# Reading a nanobody interface with the F-box protein At1g70590

Target, the F-box protein At1g70590 from Pentapetalae (possibly a single domain): MLFLKWGKRFKHGRGGVKANVDKALDSFLKGAALGSTLAMVDAGLLYWELGNQDEAIVLYLKAAELGDPSGQCNLGISYLQGSPF

Starting nanobody: QVQLVESGGGLVQAGGSLRLSCAASGYTSSLSRMGWFRQAPGKEREGVAAMDLILDYALYADSVKGRFTISRDKGKNTVYLQMDSLKPEDTATYYCAARSIYALSSTDYQWGQGTQVTVSS

Computed backbone of the complex, before any changes:
């Protein structure tokens, strides 16, 4: 998926681009809006790292509802440390 | 920068209903959440309900589940809070709040002026 690939490039500063958190979020969230559970999980991981944990949990919740195993795993771990609200 | 305008507060008897509205204007294209917090005198501000705007996902505090319903009008950047079965303990100033997809903290909200909800017994 193109948005997932660009999100990872911006997150890590790869493929001739400088690392840029806002552009990584933009890319992952566009993928999430199109139904990509991989993008939901990647956006959630980035939000978790940044301290916006309630948004991360909601992204994991949605990925888990759609059957993504990484969404299910990250949701379980995140409830040990926070809440979606 | 986003401006938030609440409406719909008032005085109501216990068991009654109110509907709050919050209209967002200004730079609204990058909002991740809109929702409602409340604060009673002498208490800390607490979350009531929020709509996750990325995923269209409704969130509720345990104390209001089953009684309050949050919804949104996607075309108008407006969220609504339908409050049913109101109790005296719901008495508070209700604040609309919005947060950017670029917020780096879960507490980084922009706030409305607040609207009073008073529930008499």
């Amino acid at each position: 998926m193109l948005f997932l690939k660009w999100g990872k490039r911006f997150k890590h500063g790869r493929g001739g681009v400088k690392a840029n958190v806002d552009k990584a979020l933009d890319s992952f969230l566009k993928g999430a809006a199109l139904g990509s559970t991989l993008a939901m999980v990647d956006a959630g991981l980035l939000y978790w790292e940044l301290g916006n944990q309630d948004e991360a949990i909601v992204l994991y919740l949605k990925a888990a509802e759609l059957g993504d195993p990484s969404g299910q795993c990250n949701l379980g771990i995140s409830y040990l440390q926070g809440s979606p609200f | 920068q986003v401006q938030l305008v609440e409406s719909g507060g008032g005085l109501v008897q216990a068991g009654g209903s109110l509907r709050l509205s919050c209209a967002a204007s200004g730079y609204t294209s990058s909002l991740s959440r809109m929702g409602w917090f409340r604060q009673a005198p002498g208490k800390e501000r607490e979350g009531v309900a929020a709509m996750d705007l990325i995923l269209d996902y409704a969130l509720y505090a345990d104390s209001v589940k089953g009684r309050f319903t949050i919804s949104r009008d996607k075309g108008k950047n407006t969220v609504y809070l339908q409050m049913d079965s109101l109790k005296p303990e719901d008495t508070a100033t209700y604040y609309c709040a919005a947060r950017s997809i670029y917020a780096l903290s879960s507490t980084d909200y922009q706030w409305g002026q607040g609207t009073q909800v008073t529930v008499s017994s």

The largely helical target site combines acidic residues (D22, D26, D54, E55) with hydrophobic ones (L29, M40, V58, L59), while loops supply G51, N52, P84 and F85. All structures and binding outcomes here are computed predictions, not measurements.

Mutations are always in the binder. Each variant is built on and compared with the template, the best design so far.

## D52H

Problem: D52 in CDR2 rests against target V58, close to the similarly charged E55. Is the D52H variant expected to bind worse?

Solution: No, better, and it becomes the template. Histidine keeps the packing and hydrogen-bonds to target E55, probably replacing repulsion with attraction.

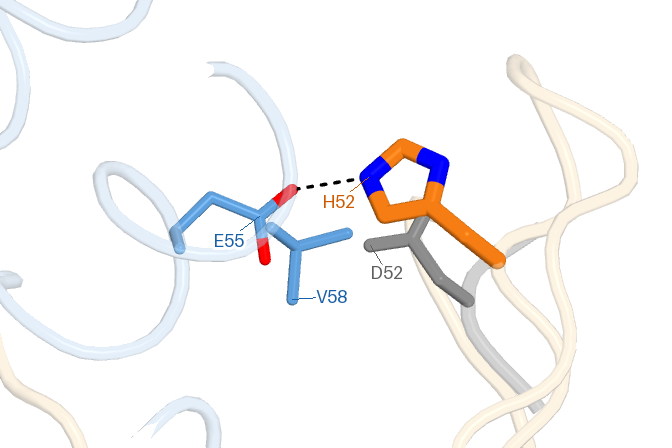
D52H beside target E55 and V58, with the old side chain gray, the new one orange and target residues blue. In every panel, a dashed line is a polar contact in that particular model; the text counts only contacts that most of the models share.

## S105Y

Problem: S105 in CDR3 only grazes target N52. Indicate whether S105Y raises, lowers or preserves predicted binding.

Solution: Preserves it, and the template stays. Tyrosine makes the same marginal contact, so its ring apparently finds little to bury itself against.

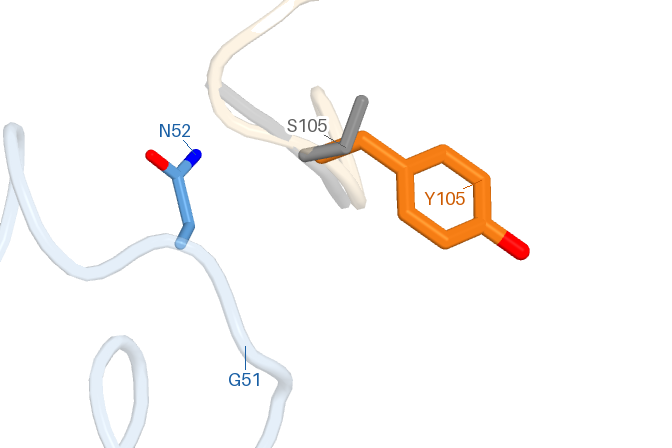
S105Y with target G51 and N52.

## L55M/R99K

Problem: L55 in CDR2 contacts target M40, V58, L59 and K62, while R99 in CDR3 forms salt bridges with target D54 and E55. Assume L55M/R99K is introduced. Is binding predicted to drop?

Solution: No, it is predicted to rise, and both mutations are kept. Methionine trades target V58 for A32. Lysine pairs with target D54, lies against E55 and hydrogen-bonds to N52. This variant alone cannot divide the credit.

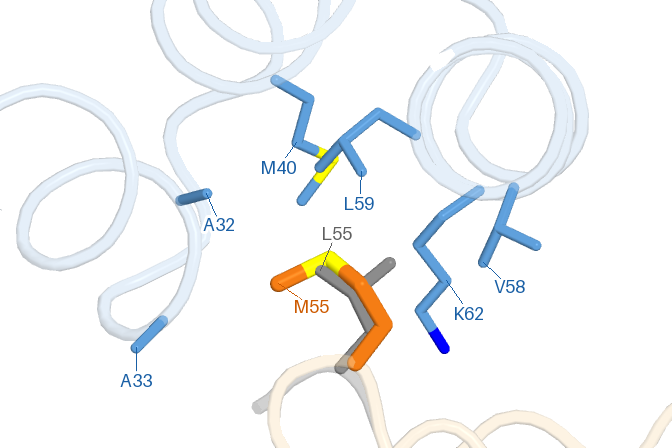
L55M among target A32, M40, V58, L59 and K62.

## A50L/Y102D/S106G

Problem: A50 in CDR2 skims target F85. In CDR3, Y102 lies against target D22 and D26, hydrogen-bonding to the latter, and S106 shares a backbone hydrogen bond with target G51. Is A50L/Y102D/S106G expected to bind worse?

Solution: Yes, worse, so it is discarded. L50 gains packing against target V58 and F85, and the G106 backbone bonds to target N52. However, D102 brings negative charge near target D22, which may outweigh any gain.

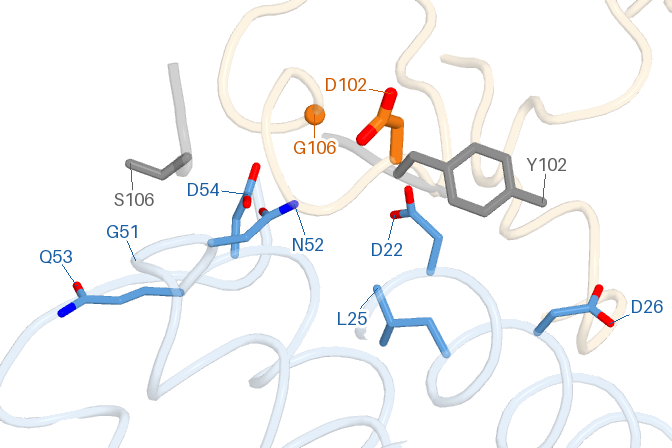
Y102D and S106G with target D22, D26, G51 and N52.

## M55L

Problem: M55 touches target A32, M40, L59 and K62. Does the reversion M55L raise, lower or preserve predicted binding?

Solution: Preserves it, and the template keeps methionine. Leucine regains target V58 in place of A32. Either hydrophobic side chain seems to suit this patch, suggesting that R99K drives the earlier gain.

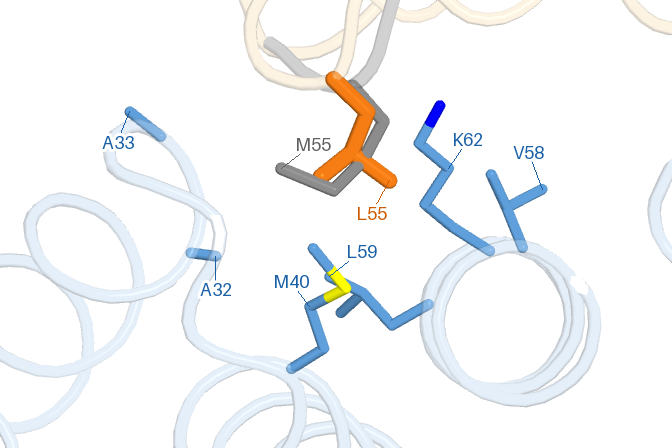
M55L among target A32, M40, V58, L59 and K62.

## Y102R/S106Y

Problem: Y102 meets target D22 and D26, and the S106 backbone bonds to target G51. With Y102R/S106Y, is binding predicted to drop?

Solution: Yes, it is predicted to drop, and neither mutation is kept. Arginine forms salt bridges with both aspartates, but Y106 loses the backbone bond and only brushes the target. Charged groups must shed water to pair, so the bridges may earn little, though either mutation could cause the loss.

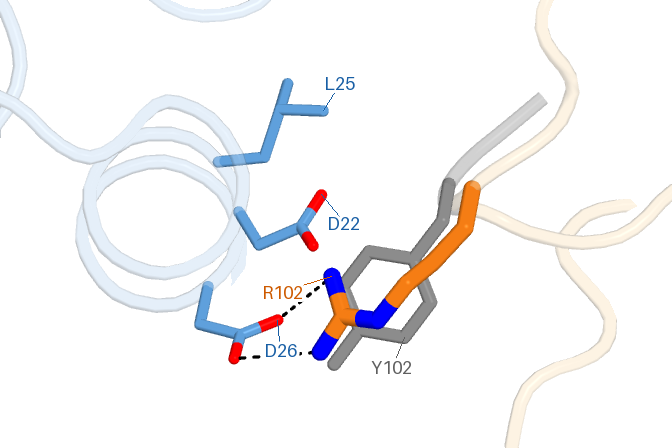
Y102R beside target D22, L25 and D26.

## S32Y/M55Y/Y102F

Problem: S32 in CDR1 hydrogen-bonds to target E55, Y102 does so to target D26, and M55 occupies the patch around target M40. Is S32Y/M55Y/Y102F expected to bind worse?

Solution: Yes, far worse, and the template stands. No reliable bound arrangement emerges, so contacts cannot explain the result. Crowding by the new tyrosines and loss of the Y102 hydroxyl are both plausible causes.

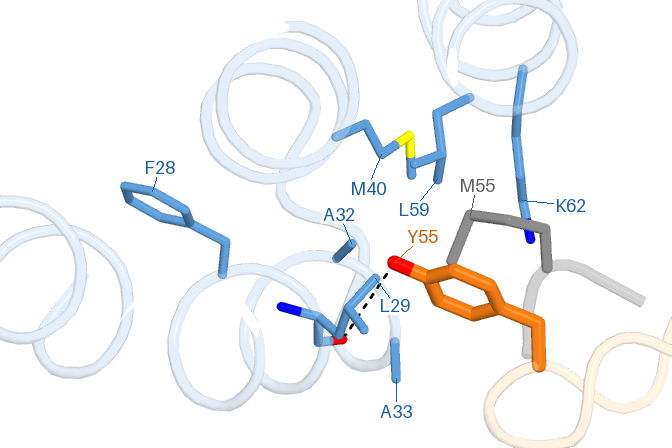
M55Y with target A32, M40, L59 and K62.

## S32E/K99A

Problem: S32 bonds to target E55, and K99 engages target N52, D54 and E55. Indicate whether S32E/K99A raises, lowers or preserves predicted binding.

Solution: Lowers it sharply, so the variant is dropped. The binder cannot be placed with confidence. Adding an acid while removing a positive charge probably suits this acidic surface poorly.

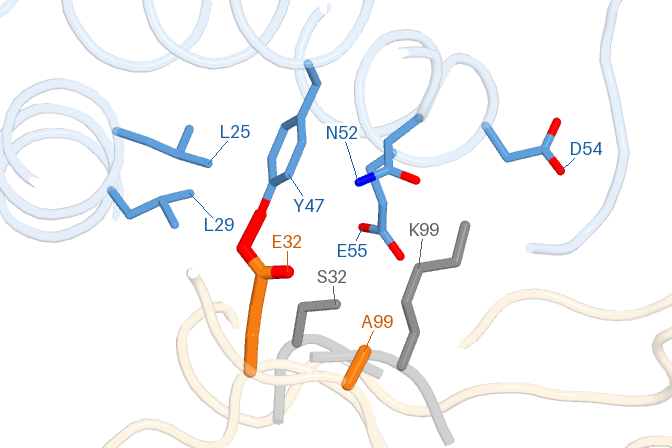
S32E and K99A with target N52, D54 and E55.

## Y57M/K99R/I101K

Problem: Y57 in CDR2 contacts target L61 and K62, and K99 pairs with target D54. I101 in CDR3 touches target L29 and bonds through its backbone to target Y47. Assume Y57M/K99R/I101K is introduced. Is binding predicted to drop?

Solution: No, it is predicted to stay level, leaving the template unchanged. M57 and K101 retain those contacts, K101 adds a salt bridge to target D26, and R99 pairs with target D54 and E55. Since lysine seems preferable at 99, gains and losses may cancel.

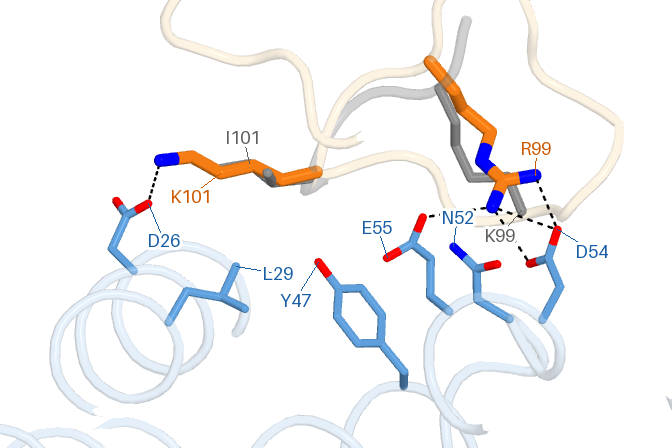
I101K and K99R with target D26, L29, D54 and E55.

## I54T

Problem: I54 in CDR2 leans on target L29. Is the I54T variant expected to bind worse?

Solution: Yes, worse, so isoleucine stays. The smaller, more polar threonine scarcely reaches target L29 and A33, probably giving up hydrophobic burial.

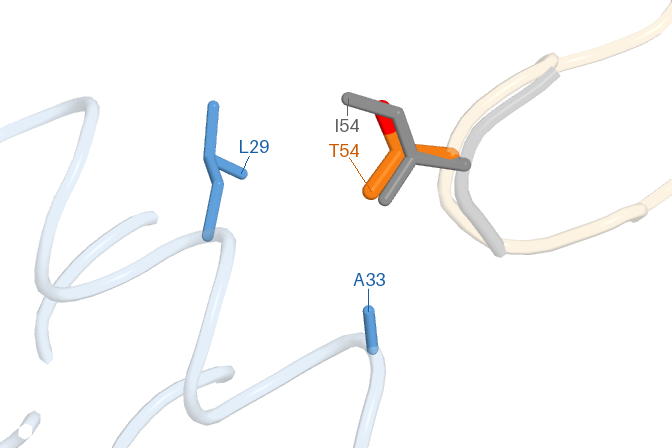
I54T beside target L29 and A33.

## L59F

Problem: The binder's L59 in CDR2 sits against target V58, P84 and F85. Does L59F raise, lower or preserve predicted binding?

Solution: Raises it, and F59 joins the template. Phenylalanine keeps the same partners, while the binder's framework F37 now reaches target F85, and its M55 and Y57 reach target V58. The broader ring likely fills this hydrophobic cluster more completely.

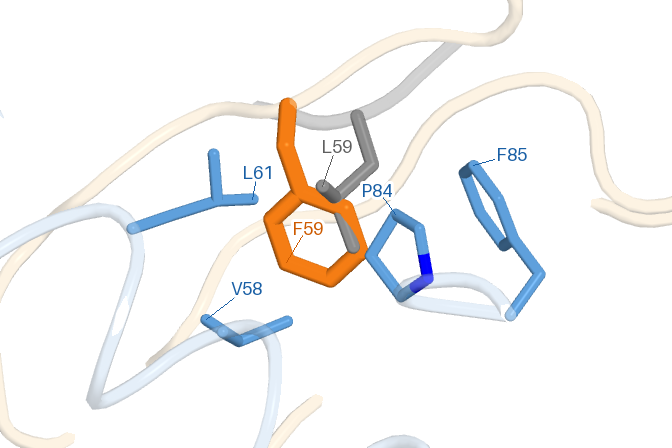
L59F with target V58, L61, P84 and F85.

## F59G/Y109S

Problem: F59 contacts target V58, P84 and F85, and Y109 in CDR3 hydrogen-bonds to target D54. With F59G/Y109S, is binding predicted to drop?

Solution: Yes, a large drop is predicted, and the template stands. Glycine hardly meets target F85, S109 makes no lasting contact, and binder R33 loses its salt bridge to target D54. Lost packing and lost polar bonds may both contribute.

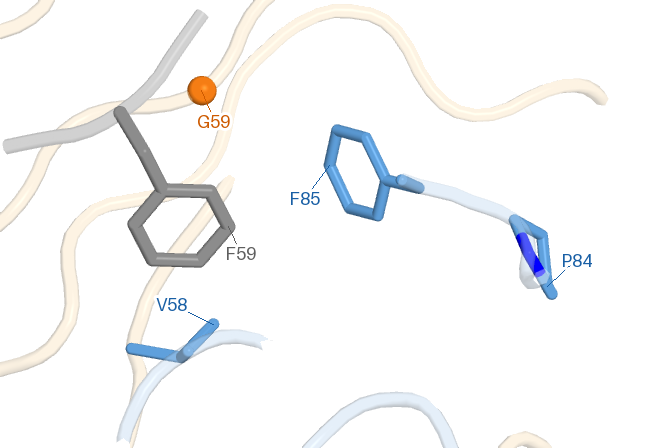
F59G with target V58, P84 and F85.

## R33Y

Problem: R33 in CDR1 forms salt bridges with target D54 and E55 and hydrogen-bonds to the target backbone at D54 and P84. Is R33Y expected to bind worse?

Solution: Yes, far worse, so arginine stays. Tyrosine touches target P84 and hydrogen-bonds to E55, but a neutral ring apparently cannot replace arginine's charge and multiple hydrogen-bond donors.

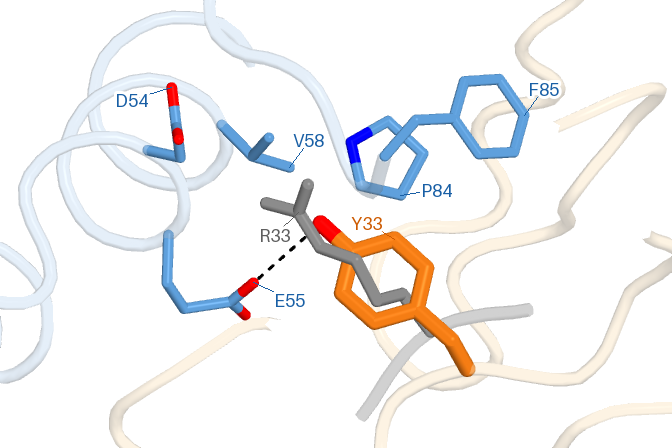
R33Y with target D54, E55 and P84.

## I54V/M55L/Y57F

Problem: I54 touches target L29 and A33, and M55 touches target M40, V58, L59 and K62. Y57 lies along target V58, L61 and K62 and hydrogen-bonds to E65. Indicate whether I54V/M55L/Y57F raises, lowers or preserves predicted binding.

Solution: Raises it, and all three enter the template. V54 keeps target L29, L55 exchanges target V58 for A32, and F57 retains target V58 and K62. Binder A50 also settles against target F85. CDR2 may fit more snugly, but the contacts neither clearly explain the gain nor single out a mutation.

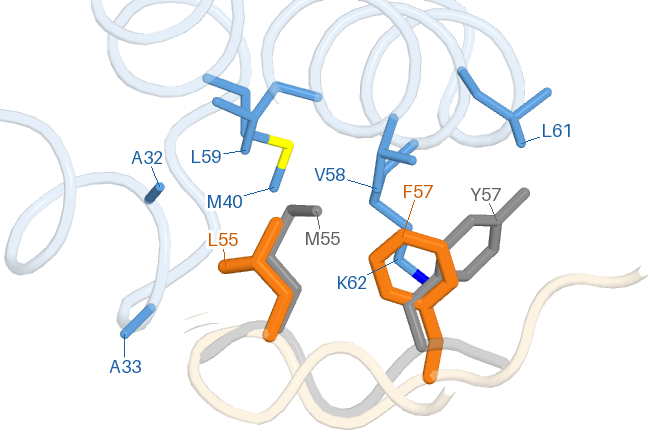
M55L and Y57F with target A32, M40, V58, L59 and K62.

## S106T

Problem: S106 touches target D54 and shares a backbone bond with target G51. Assume S106T is introduced. Is binding predicted to drop?

Solution: No, it is predicted to stay level, and serine remains. Threonine adds hydrogen bonds to the target backbone at G51 and Q53, perhaps merely replacing bonds to water.

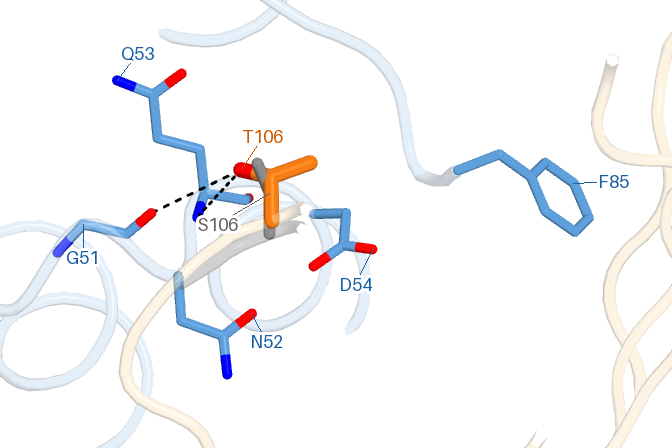
S106T with target G51, Q53 and D54.

## F59Y

Problem: F59 nestles against target V58, P84 and F85. Is the F59Y variant expected to bind worse?

Solution: No, about equally, so phenylalanine stays. Tyrosine also reaches target L61 and hydrogen-bonds to the P84 backbone, yet the shared aromatic ring seems to be what matters.

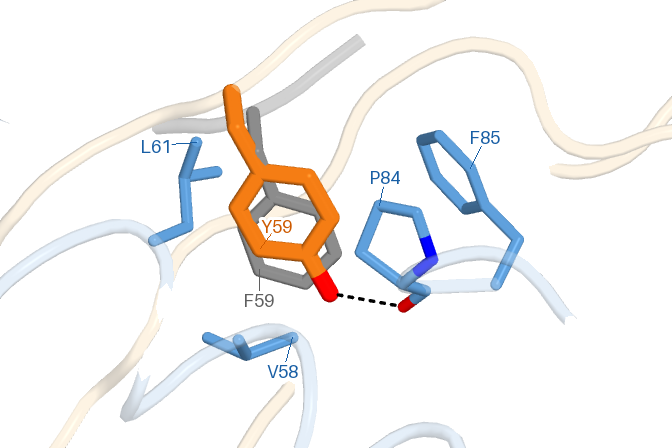
F59Y with target V58, L61, P84 and F85.

## K99G/S105D

Problem: K99 hydrogen-bonds to target N52 and pairs with D54, while S105 brushes target G51 and N52. Does K99G/S105D raise, lower or preserve predicted binding?

Solution: Lowers it greatly, and neither mutation is kept. There is no dependable complex to inspect. As with S32E/K99A, the binder loses lysine and gains an acid, suggesting a charge mismatch without isolating position 99.

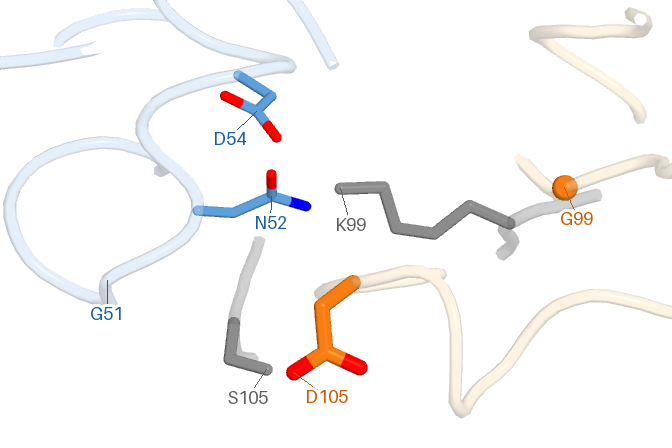
K99G and S105D with target G51, N52 and D54.

## F59L

Problem: F59 covers target V58, P84 and F85. Assume the reversion F59L is introduced. Is binding predicted to drop?

Solution: Yes, it is predicted to drop, so F59 remains. Leucine loses target V58, and binder L55 loses target M40, supporting the idea that the ring fills this space better.

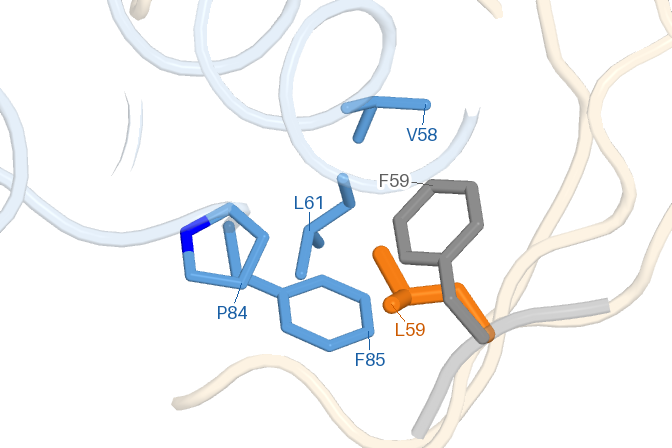
F59L with target V58, L61, P84 and F85.

## H52F

Problem: H52 hydrogen-bonds to target E55 and touches V58. Is the H52F variant expected to bind worse?

Solution: Yes, worse, so histidine stays. Phenylalanine contacts target L29, V58 and L59 but cannot hydrogen-bond to E55. The added packing apparently fails to compensate.

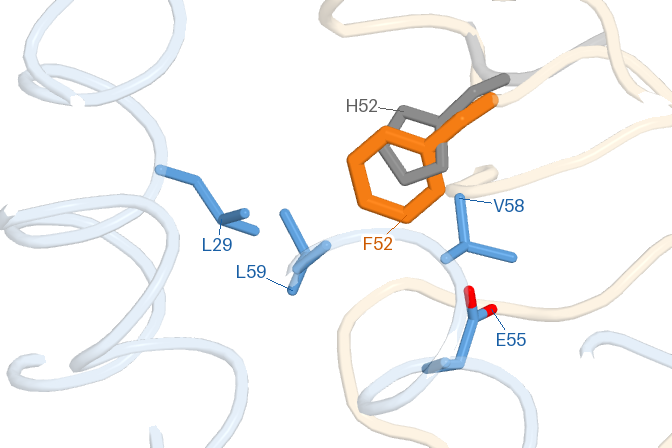
H52F with target L29, E55, V58 and L59.

## What this target wants from a binder

The best design carries D52H/I54V/Y57F/L59F/R99K and is predicted to bind far better than the starting nanobody, with a confidently modelled interface.

Its sequence: QVQLVESGGGLVQAGGSLRLSCAASGYTSSLSRMGWFRQAPGKEREGVAAMHLVLDFAFYADSVKGRFTISRDKGKNTVYLQMDSLKPEDTATYYCAAKSIYALSSTDYQWGQGTQVTVSS

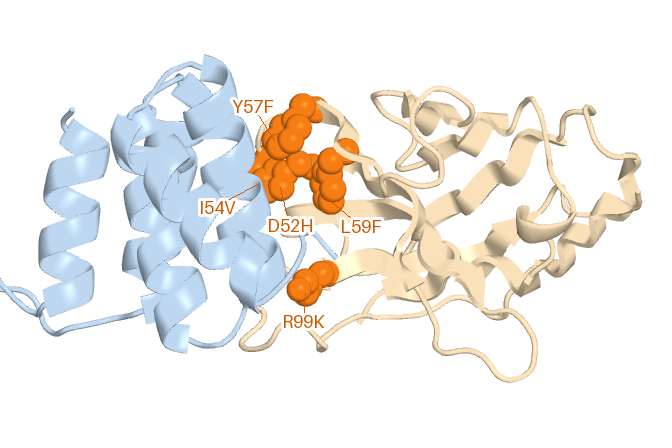
The whole final complex, with the target pale blue, the binder pale orange and side chains that differ from the start as orange spheres.

The predictions favor positive charge and hydrogen-bond donors facing target N52, D54 and E55: arginine at binder position 33, histidine at 52 and, on less direct evidence, lysine at 99. Against the hydrophobic surface, they favor a nonpolar branched residue at 54, leucine or methionine at 55, and phenylalanine or tyrosine at 59. Binder Y102 and Y109 seem worth retaining, although they are changed only alongside other positions.

The predictions discourage removing those positive charges, placing acids near the target's acids, shrinking residue 59 or making residue 54 polar. Extra hydrogen bonds or salt bridges do not by themselves ensure better predicted binding.